Researcher: The target is the flowering-plant protein C2-DOMAIN ABA-RELATED 1: MENLVGLLRIHVKRGVNLAIRDISSSDPYIVVHCGKQKLKTRVVKHSVNPEWNDDLTLSVTDPNLPIKLTVYDYDLLSADDKMGEAEFHIGPFIEAIKFAHQLGPGLPNGTIIKKIEPSRKNCLSESSHIVLNQGKIVQNMFLRLQHVECGEVELQLEWIDVPGSRGI

The starting binder is this nanobody: QLQLVESGGGLVQAGGSLRLSCTASGSAFSMGWFRQGPGKEREFVAVILVDLGNTYYVDSVKGRFTISRDNAKNTLYLQMNSLKSEDTAVYYCAASEILTLLSPTYWGKGTRVTVSS

Modelled complex:
């Protein structure tokens, strides 16, 4: 039985001012969990401002599940250290897509469907915009990493409809 | 800062009409109407993109409500026809200095519309 709603493409763009865990080098990579799914980026060597520019694609069956992100410092000789963590929800993103579909075509490029503000209950470091970009709705986010002295991660969400799935 | 003042709410029988007005103290890129019914969350009703003239409506009001604007008076209107009991709500005028649908920056205090059966 197929419960697929669609695919979420997470464009993992970069880290900013990541916490130092190794005096000689920091080799950060990101692991994303959603339910039983686990995906990871490539490692960017010797940087606290890595530019991963890596795409991670999740199958979405329950849009209410949180997406959990952890930044690790790769180490060949020992267990990798955490460089912080964050989580986010895609409910507002999914709702914005449904809303735009309801309105129909003709929205101008660059229209902000919805803004999500930083709060005590999310990891946003600044206002996150859900926007129409070249016929696609995307969400831009900066996430402040938790349980660490500093660091942010920049992401972009994109939704991919799958023919034959349940859809939004 | 941009001030919005709504008027035109009231009691009306089902099937009737009302026109809401909203006077703005300055310019905006988008202006619109939201409503909050008893025990419900505030919901989008309609928006006009000021310079472009495009209008968009939630499905439940398409064909019954018309959003319009008088540029000379800096006044936004919502003509509500064929009113139904589910249209009962406090109607809020909203505006933004950017092109947005669901995240306006400025809100009026609201005007109450009650539709009796």
């Amino acid at each position: 039985m197929e419960n697929l709603v669609g695919l979420l493409r997470i464009h993992v763009k970069r880290g900013v001012n990541l916490a130092i865990r190794d005096i000689s080098s920091s080799d950060p990579y990101i692991v994303v969990h959603c339910g039983k799914q686990k995906l990871k980026t490539r490692v960017v060597k010797h940087s606290v401002n890595p530019e991963w520019n890596d795409d991670l694609t999740l199958s979405v069956t329950d849009p209410n599940l949180p997406i959990k992100l952890t930044v690790y410092d790769y180490d060949l000789l020992s267990a990798d250290d955490k460089m912080g963590e964050a989580e986010f929800h895609i409910g507002p993103f999914i709702e914005a897509i449904k809303f735009a579909h309801q309105l129909g075509p003709g929205l101008p490029n660059g229209t902000i469907i919805k803004k999500i503000e930083p709060s005590r209950k999310n990891c946003l470091s600044e206002s996150s915009h859900i926007v129409l970009n070249q016929g696609k709705i995307v969400q831009n986010m900066f996430l402040r990493l938790q349980h660490v002295e500093c660091g942010e991660v920049e992401l972009q969400l994109e939704w991919i409809d799958v023919p034959g799935s349940r859809g939004i | 800062q941009l001030q919005l003042v709504e008027s035109g709410g009231g009691l009306v029988q089902a099937g009737g009409s009302l026109r809401l007005s909203c006077t703005a103290s300055g310019s905006a890129f988008s202006m619109g109407w939201f409503r909050q019914g008893p025990g419900k969350e505030r919901e989008f009703v309609a928006v006009i993109l000021v310079d472009l003239g495009n209008t968009y409506y939630v499905d439940s009001v398409k064909g019954r409500f018309t959003i319009s604007r008088d540029n000379a008076k800096n006044t936004l209107y919502l003509q509500m026809n064929s009113l139904k009991s589910e249209d009962t709500a406090v109607y809020y005028c909203a505006a933004s200095e950017i092109l947005t649908l669901l995240s306006p920056t400025y809100w009026g205090k609201g005007t109450r519309v009650t539709v009796s059966s």

How does it sit?

Modeller: All structures and outcomes here are computed predictions, not measurements. Numbering runs sequentially along each chain, without an antibody scheme. Binder residues 99 to 103 lie along a target strand, hydrogen-bonding to its backbone at Ile112, Ile113 and Lys115. Binder Phe44, Tyr56, Asp59 and Lys62 meet a target helix, while binder Leu49 and Leu52 rest against Pro108 in a target loop.

Researcher: What does the binder mutation Leu102→Asn do?

Modeller: It ranks far lower than the start. Leucine touches target Phe99, Ile113 and Lys114, whereas the variant has no reliable placement. A polar amide probably suits that greasy patch poorly.

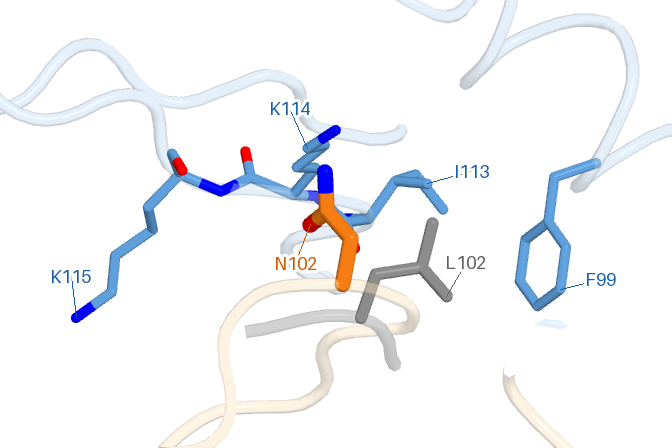
Leu102→Asn overlaid on the earlier pose, with the old side chain gray, the new orange, and target Phe99, Ile113, Lys114 and Lys115 blue. In every panel, a dashed line is a polar contact in that particular model; some don't hold up in repeat predictions, and the text doesn't count them.

Researcher: And Ile98→Val?

Modeller: It ranks higher and becomes the working design. Isoleucine only grazes target Ile112 and Lys115, while valine settles against Ile112, suggesting that the shorter branched side chain fits more easily.

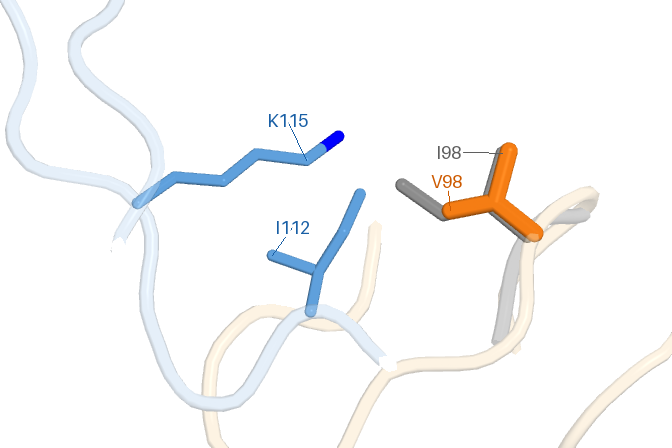
Ile98→Val beside target Ile112 and Lys115.

Researcher: What about Leu101→Ile + Ser103→Gly?

Modeller: The pair is predicted to be very harmful. Beforehand, leucine nestles among target Phe99, Leu103, Leu107, Thr111 and Ile113, and serine meets Lys114 and Lys115. Afterwards, the binder cannot be placed with confidence. This trial alone cannot divide the blame.

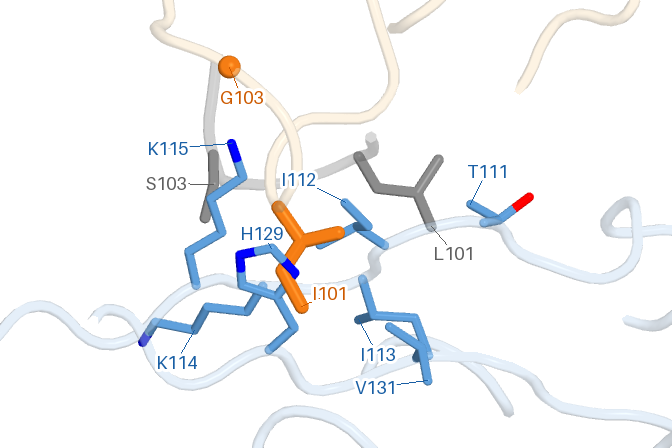
Leu101→Ile + Ser103→Gly overlaid on the earlier pose, along target Thr111 to Lys115.

Researcher: How does Glu97→Asp + Thr105→Asp fare?

Modeller: It is predicted to stabilize the complex, and both mutations are kept. Neither original residue contacts the target steadily. Asp97 still does not, but Asp105 forms a salt bridge with target Lys115. That charge pairing is a plausible cause, though neither mutation is tested alone.

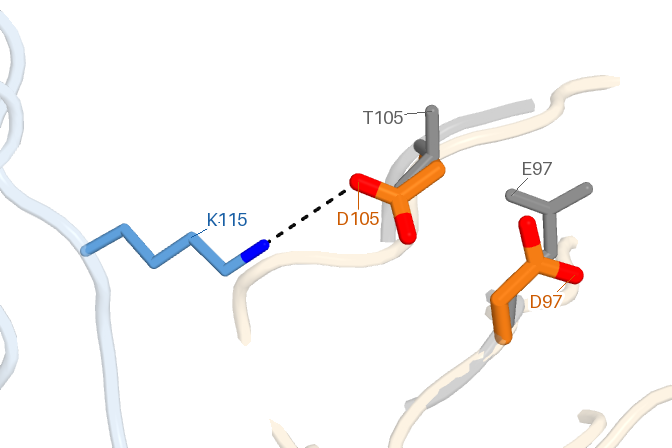
Glu97→Asp + Thr105→Asp with target Lys115.

Researcher: And Leu52→Phe + Tyr56→Asn?

Modeller: That is far inferior by the score. In the working design, leucine touches target Pro108, while tyrosine lies against target Leu103 and Leu107 and hydrogen-bonds to the Gly106 backbone. The variant has no dependable pose, and either mutation could be responsible.

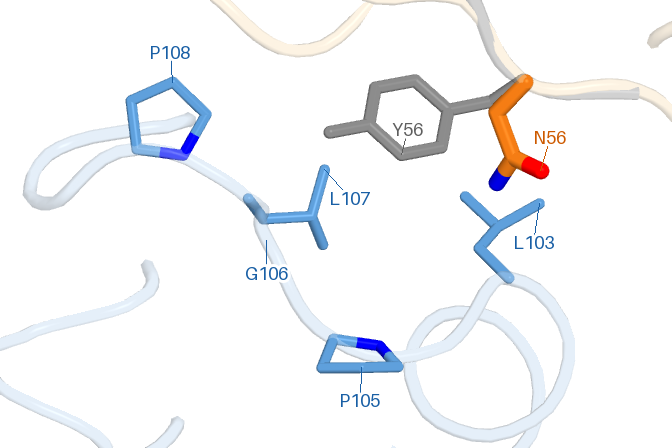
Tyr56→Asn overlaid on the earlier pose, near target Leu103, Gly106, Leu107 and Pro108.

Researcher: What happens with Thr100→Ser + Leu101→Ile?

Modeller: It ranks lower. Threonine rests on target Ile112 and hydrogen-bonds to its backbone; serine merely brushes Ile112 and Lys115. Isoleucine loses leucine's contacts with target Leu103 and Ile113. Binder Leu99 gains target Thr111, but binder Leu52 and Tyr56 lose Pro108 and Leu103 respectively, suggesting a wider loosening.

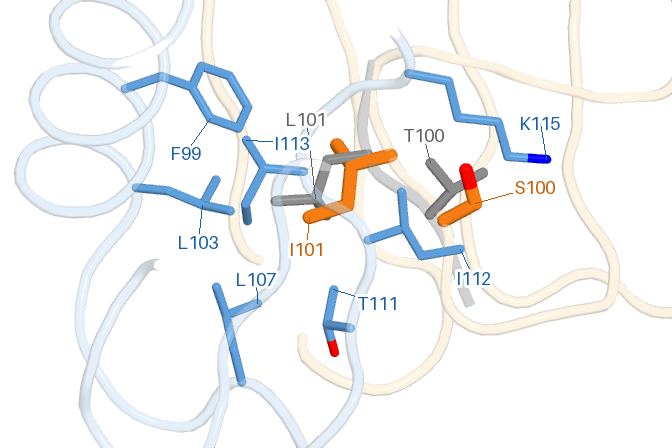
Thr100→Ser + Leu101→Ile near target Phe99, Leu103, Ile112 and Ile113.

Researcher: And Ser103→Gly alone?

Modeller: It is predicted to bind much more weakly. Glycine retains a backbone hydrogen bond to target Lys115 but loses serine's packing against Lys114 and Lys115. Binder Leu101 also parts from target Leu103 and Ile113. Added flexibility may unsettle the whole binding loop.

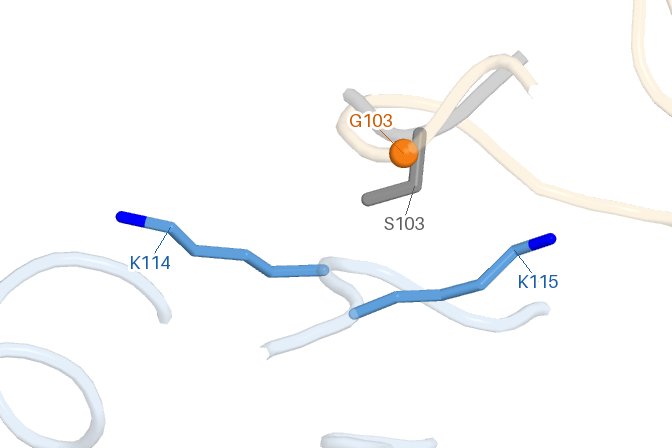
Ser103→Gly beside target Lys114 and Lys115.

Researcher: What about Thr100→Gly?

Modeller: It ranks far lower. Threonine's hold on target Ile112 gives way to an uncertain binding arrangement. Removing the side chain probably costs both packing and backbone stiffness.

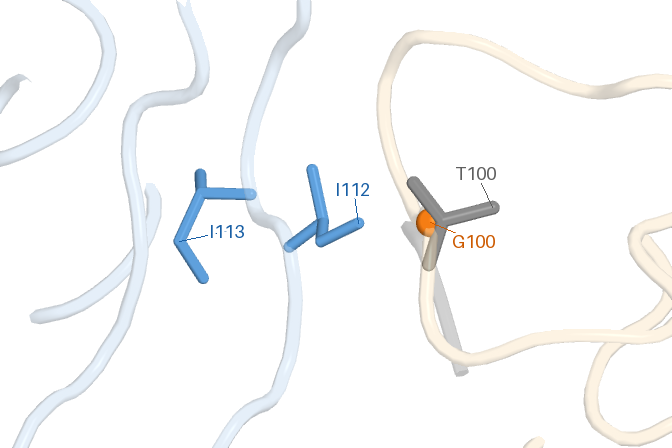
Thr100→Gly beside target Ile112 and Ile113.

Researcher: How does Leu49→Phe do?

Modeller: It is predicted to bind more tightly and joins the working design. Leucine touches only target Pro108; phenylalanine keeps that contact and adds Thr111. The broader ring seems to span the surface between loop and strand.

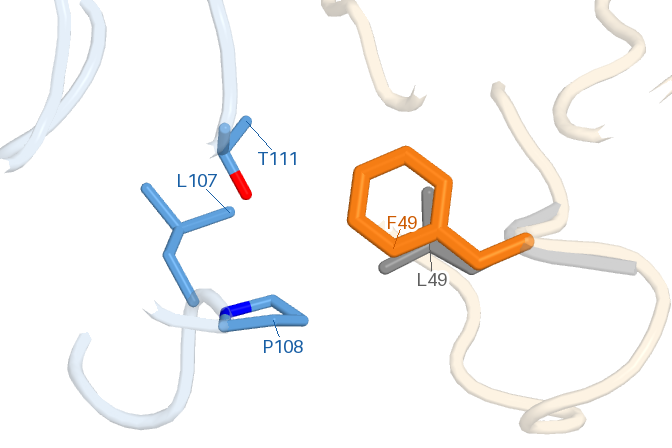
Leu49→Phe near target Leu107, Pro108 and Thr111.

Researcher: And Tyr56→Gly?

Modeller: It is predicted to destabilize the complex greatly. Tyrosine's packing against target Leu103 and Leu107 disappears, along with its hydrogen bond to Gly106, and glycine only skims Gln102 and Leu103. Target Leu107 also trades contact with binder Leu101 for Phe49, which apparently cannot make up for the missing ring.

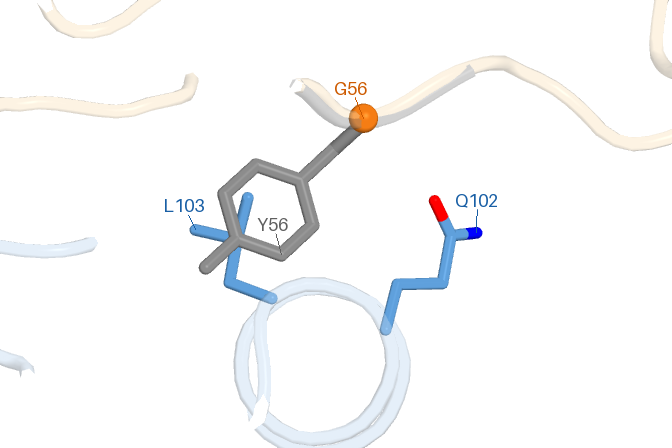
Tyr56→Gly near target Gln102 and Leu103, with the old binder overlaid on the new pose.

Researcher: What does Phe49→Leu + Leu99→Pro give?

Modeller: A design far inferior by the score. Position 49 loses target Thr111, and position 99 loses target Pro108 while keeping its backbone bond to Ile112. Binder Asn54 gains a hydrogen bond to the target's Gly106 backbone. Undoing the phenylalanine probably contributes, but proline's share is unresolved.

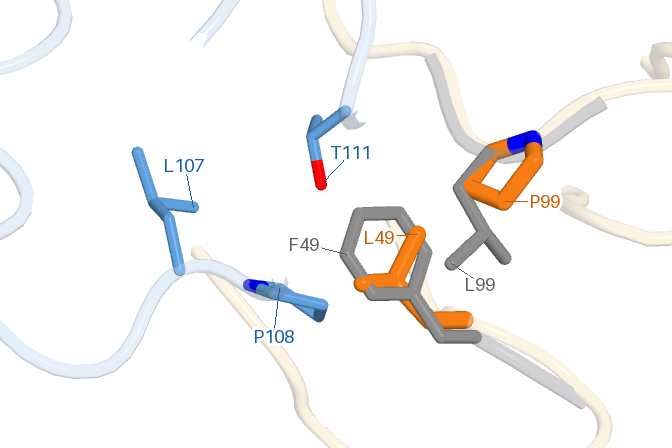
Phe49→Leu + Leu99→Pro near target Leu107, Pro108 and Thr111.

Researcher: And Thr100→Asp?

Modeller: It is predicted to be harmless, ranking about level, so threonine stays. Aspartate still lies against target Ile112 but exchanges the hydrogen bond to that backbone for a salt bridge with target Lys115. The gain and loss may cancel.

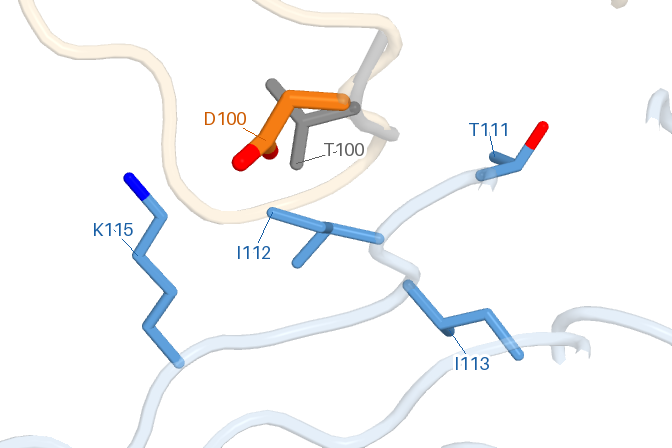
Thr100→Asp near target Thr111, Ile112, Ile113 and Lys115.

Researcher: What about Leu101→Ile by itself?

Modeller: It ranks about the same and is not kept. Isoleucine preserves the backbone bond to target Ile112 and contacts with Phe99, Leu103 and Ile113, swapping Leu107 for Thr111. This points toward its partner mutations as the trouble in the earlier pairs, although the working design has since changed.

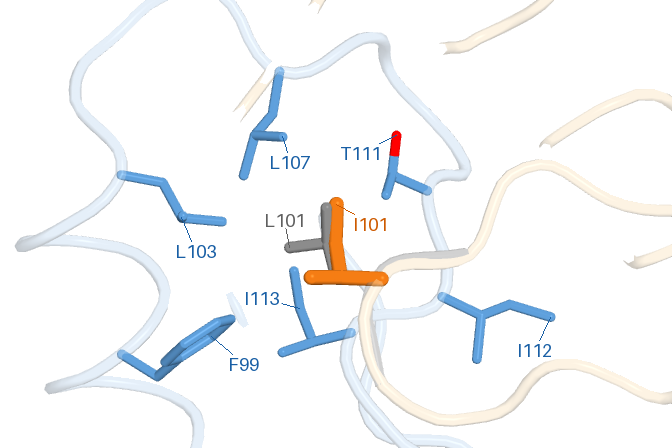
Leu101→Ile among target Phe99, Leu103, Leu107, Thr111 and Ile113.

Researcher: And Leu101→Ile + Leu102→Phe?

Modeller: Together they are predicted to be very harmful. Phenylalanine keeps leucine's target partners, but position 101 loses target Phe99 and Ile113, and binder Phe44 also loses Phe99. Since isoleucine alone is tolerated, the ring is the likely cause, perhaps by displacing its neighbours.

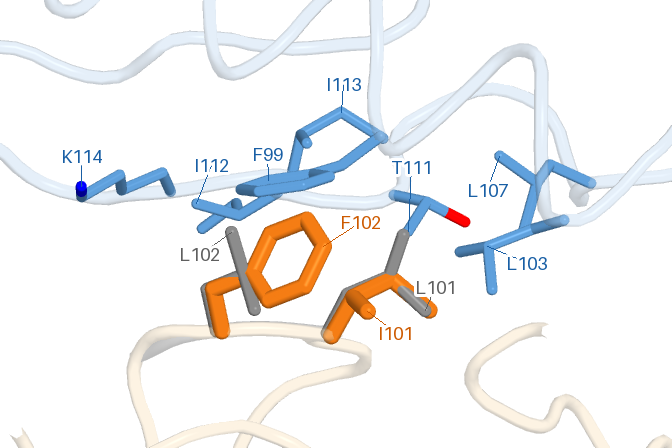
Leu101→Ile + Leu102→Phe near target Phe99, Leu103, Ile113 and Lys114.

Researcher: How does Tyr56→Ile + Ser103→Trp fare?

Modeller: It ranks far lower. Tyrosine engages the target's helix and loop, and serine its strand, but no trustworthy pose emerges with both replaced. Losing the ring at 56 or adding bulk at 103 could each explain it.

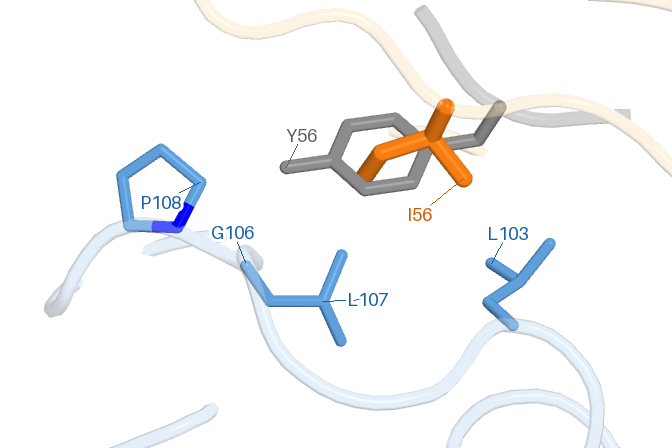
Tyr56→Ile near target Leu103, Gly106, Leu107 and Pro108.

Researcher: And Leu102→Tyr?

Modeller: It is predicted to bind far more weakly. Leucine fits against target Phe99, Ile113 and Lys114, while the variant's placement is too uncertain to assign contacts. Taken with asparagine and phenylalanine, this suggests a site suited to a nonpolar side chain of moderate size.

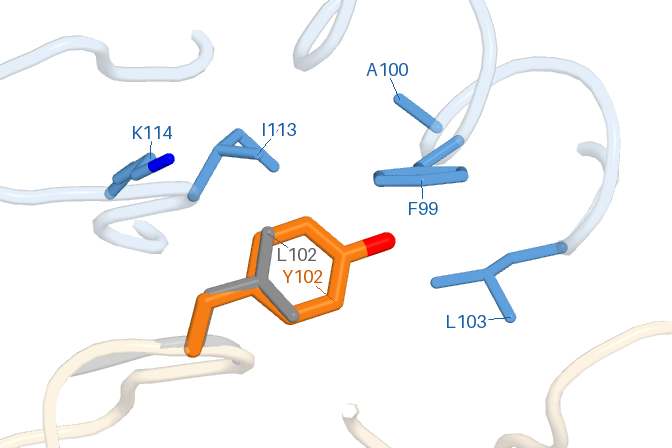
Leu102→Tyr near target Phe99, Leu103, Ile113 and Lys114.

Researcher: Which design ranks highest overall?

Modeller: The one carrying Leu49→Phe + Glu97→Asp + Ile98→Val + Thr105→Asp. It ranks far above the start, and its interface is predicted with confidence.

Its sequence is: QLQLVESGGGLVQAGGSLRLSCTASGSAFSMGWFRQGPGKEREFVAVIFVDLGNTYYVDSVKGRFTISRDNAKNTLYLQMNSLKSEDTAVYYCAASDVLTLLSPDYWGKGTRVTVSS

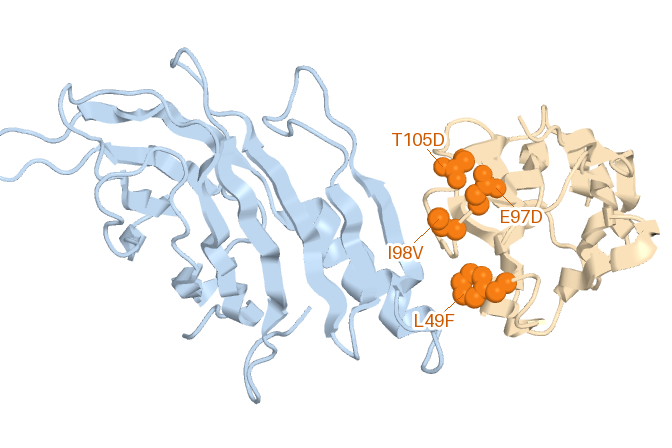
The whole final complex, with the target pale blue, the binder pale orange and side chains that differ from the start as orange spheres.

Researcher: What does this target want from a binder?

Modeller: The predictions favor a loop that pairs its backbone with target Ile112 and Ile113 and sets aliphatic side chains between strand and helix: leucine or isoleucine at binder position 101, and leucine at 102. Around these, they favor valine at 98, threonine or aspartate at 100, and serine at 103. Binder Phe49 and Tyr56 supply aromatic surfaces against the target loop and its surroundings. Aspartates at binder 97 and 105 are favored as a pair, with only the latter reaching target Lys115.

They argue against glycine at binder positions 56, 100 and 103, and against asparagine or a bulky aromatic ring at 102.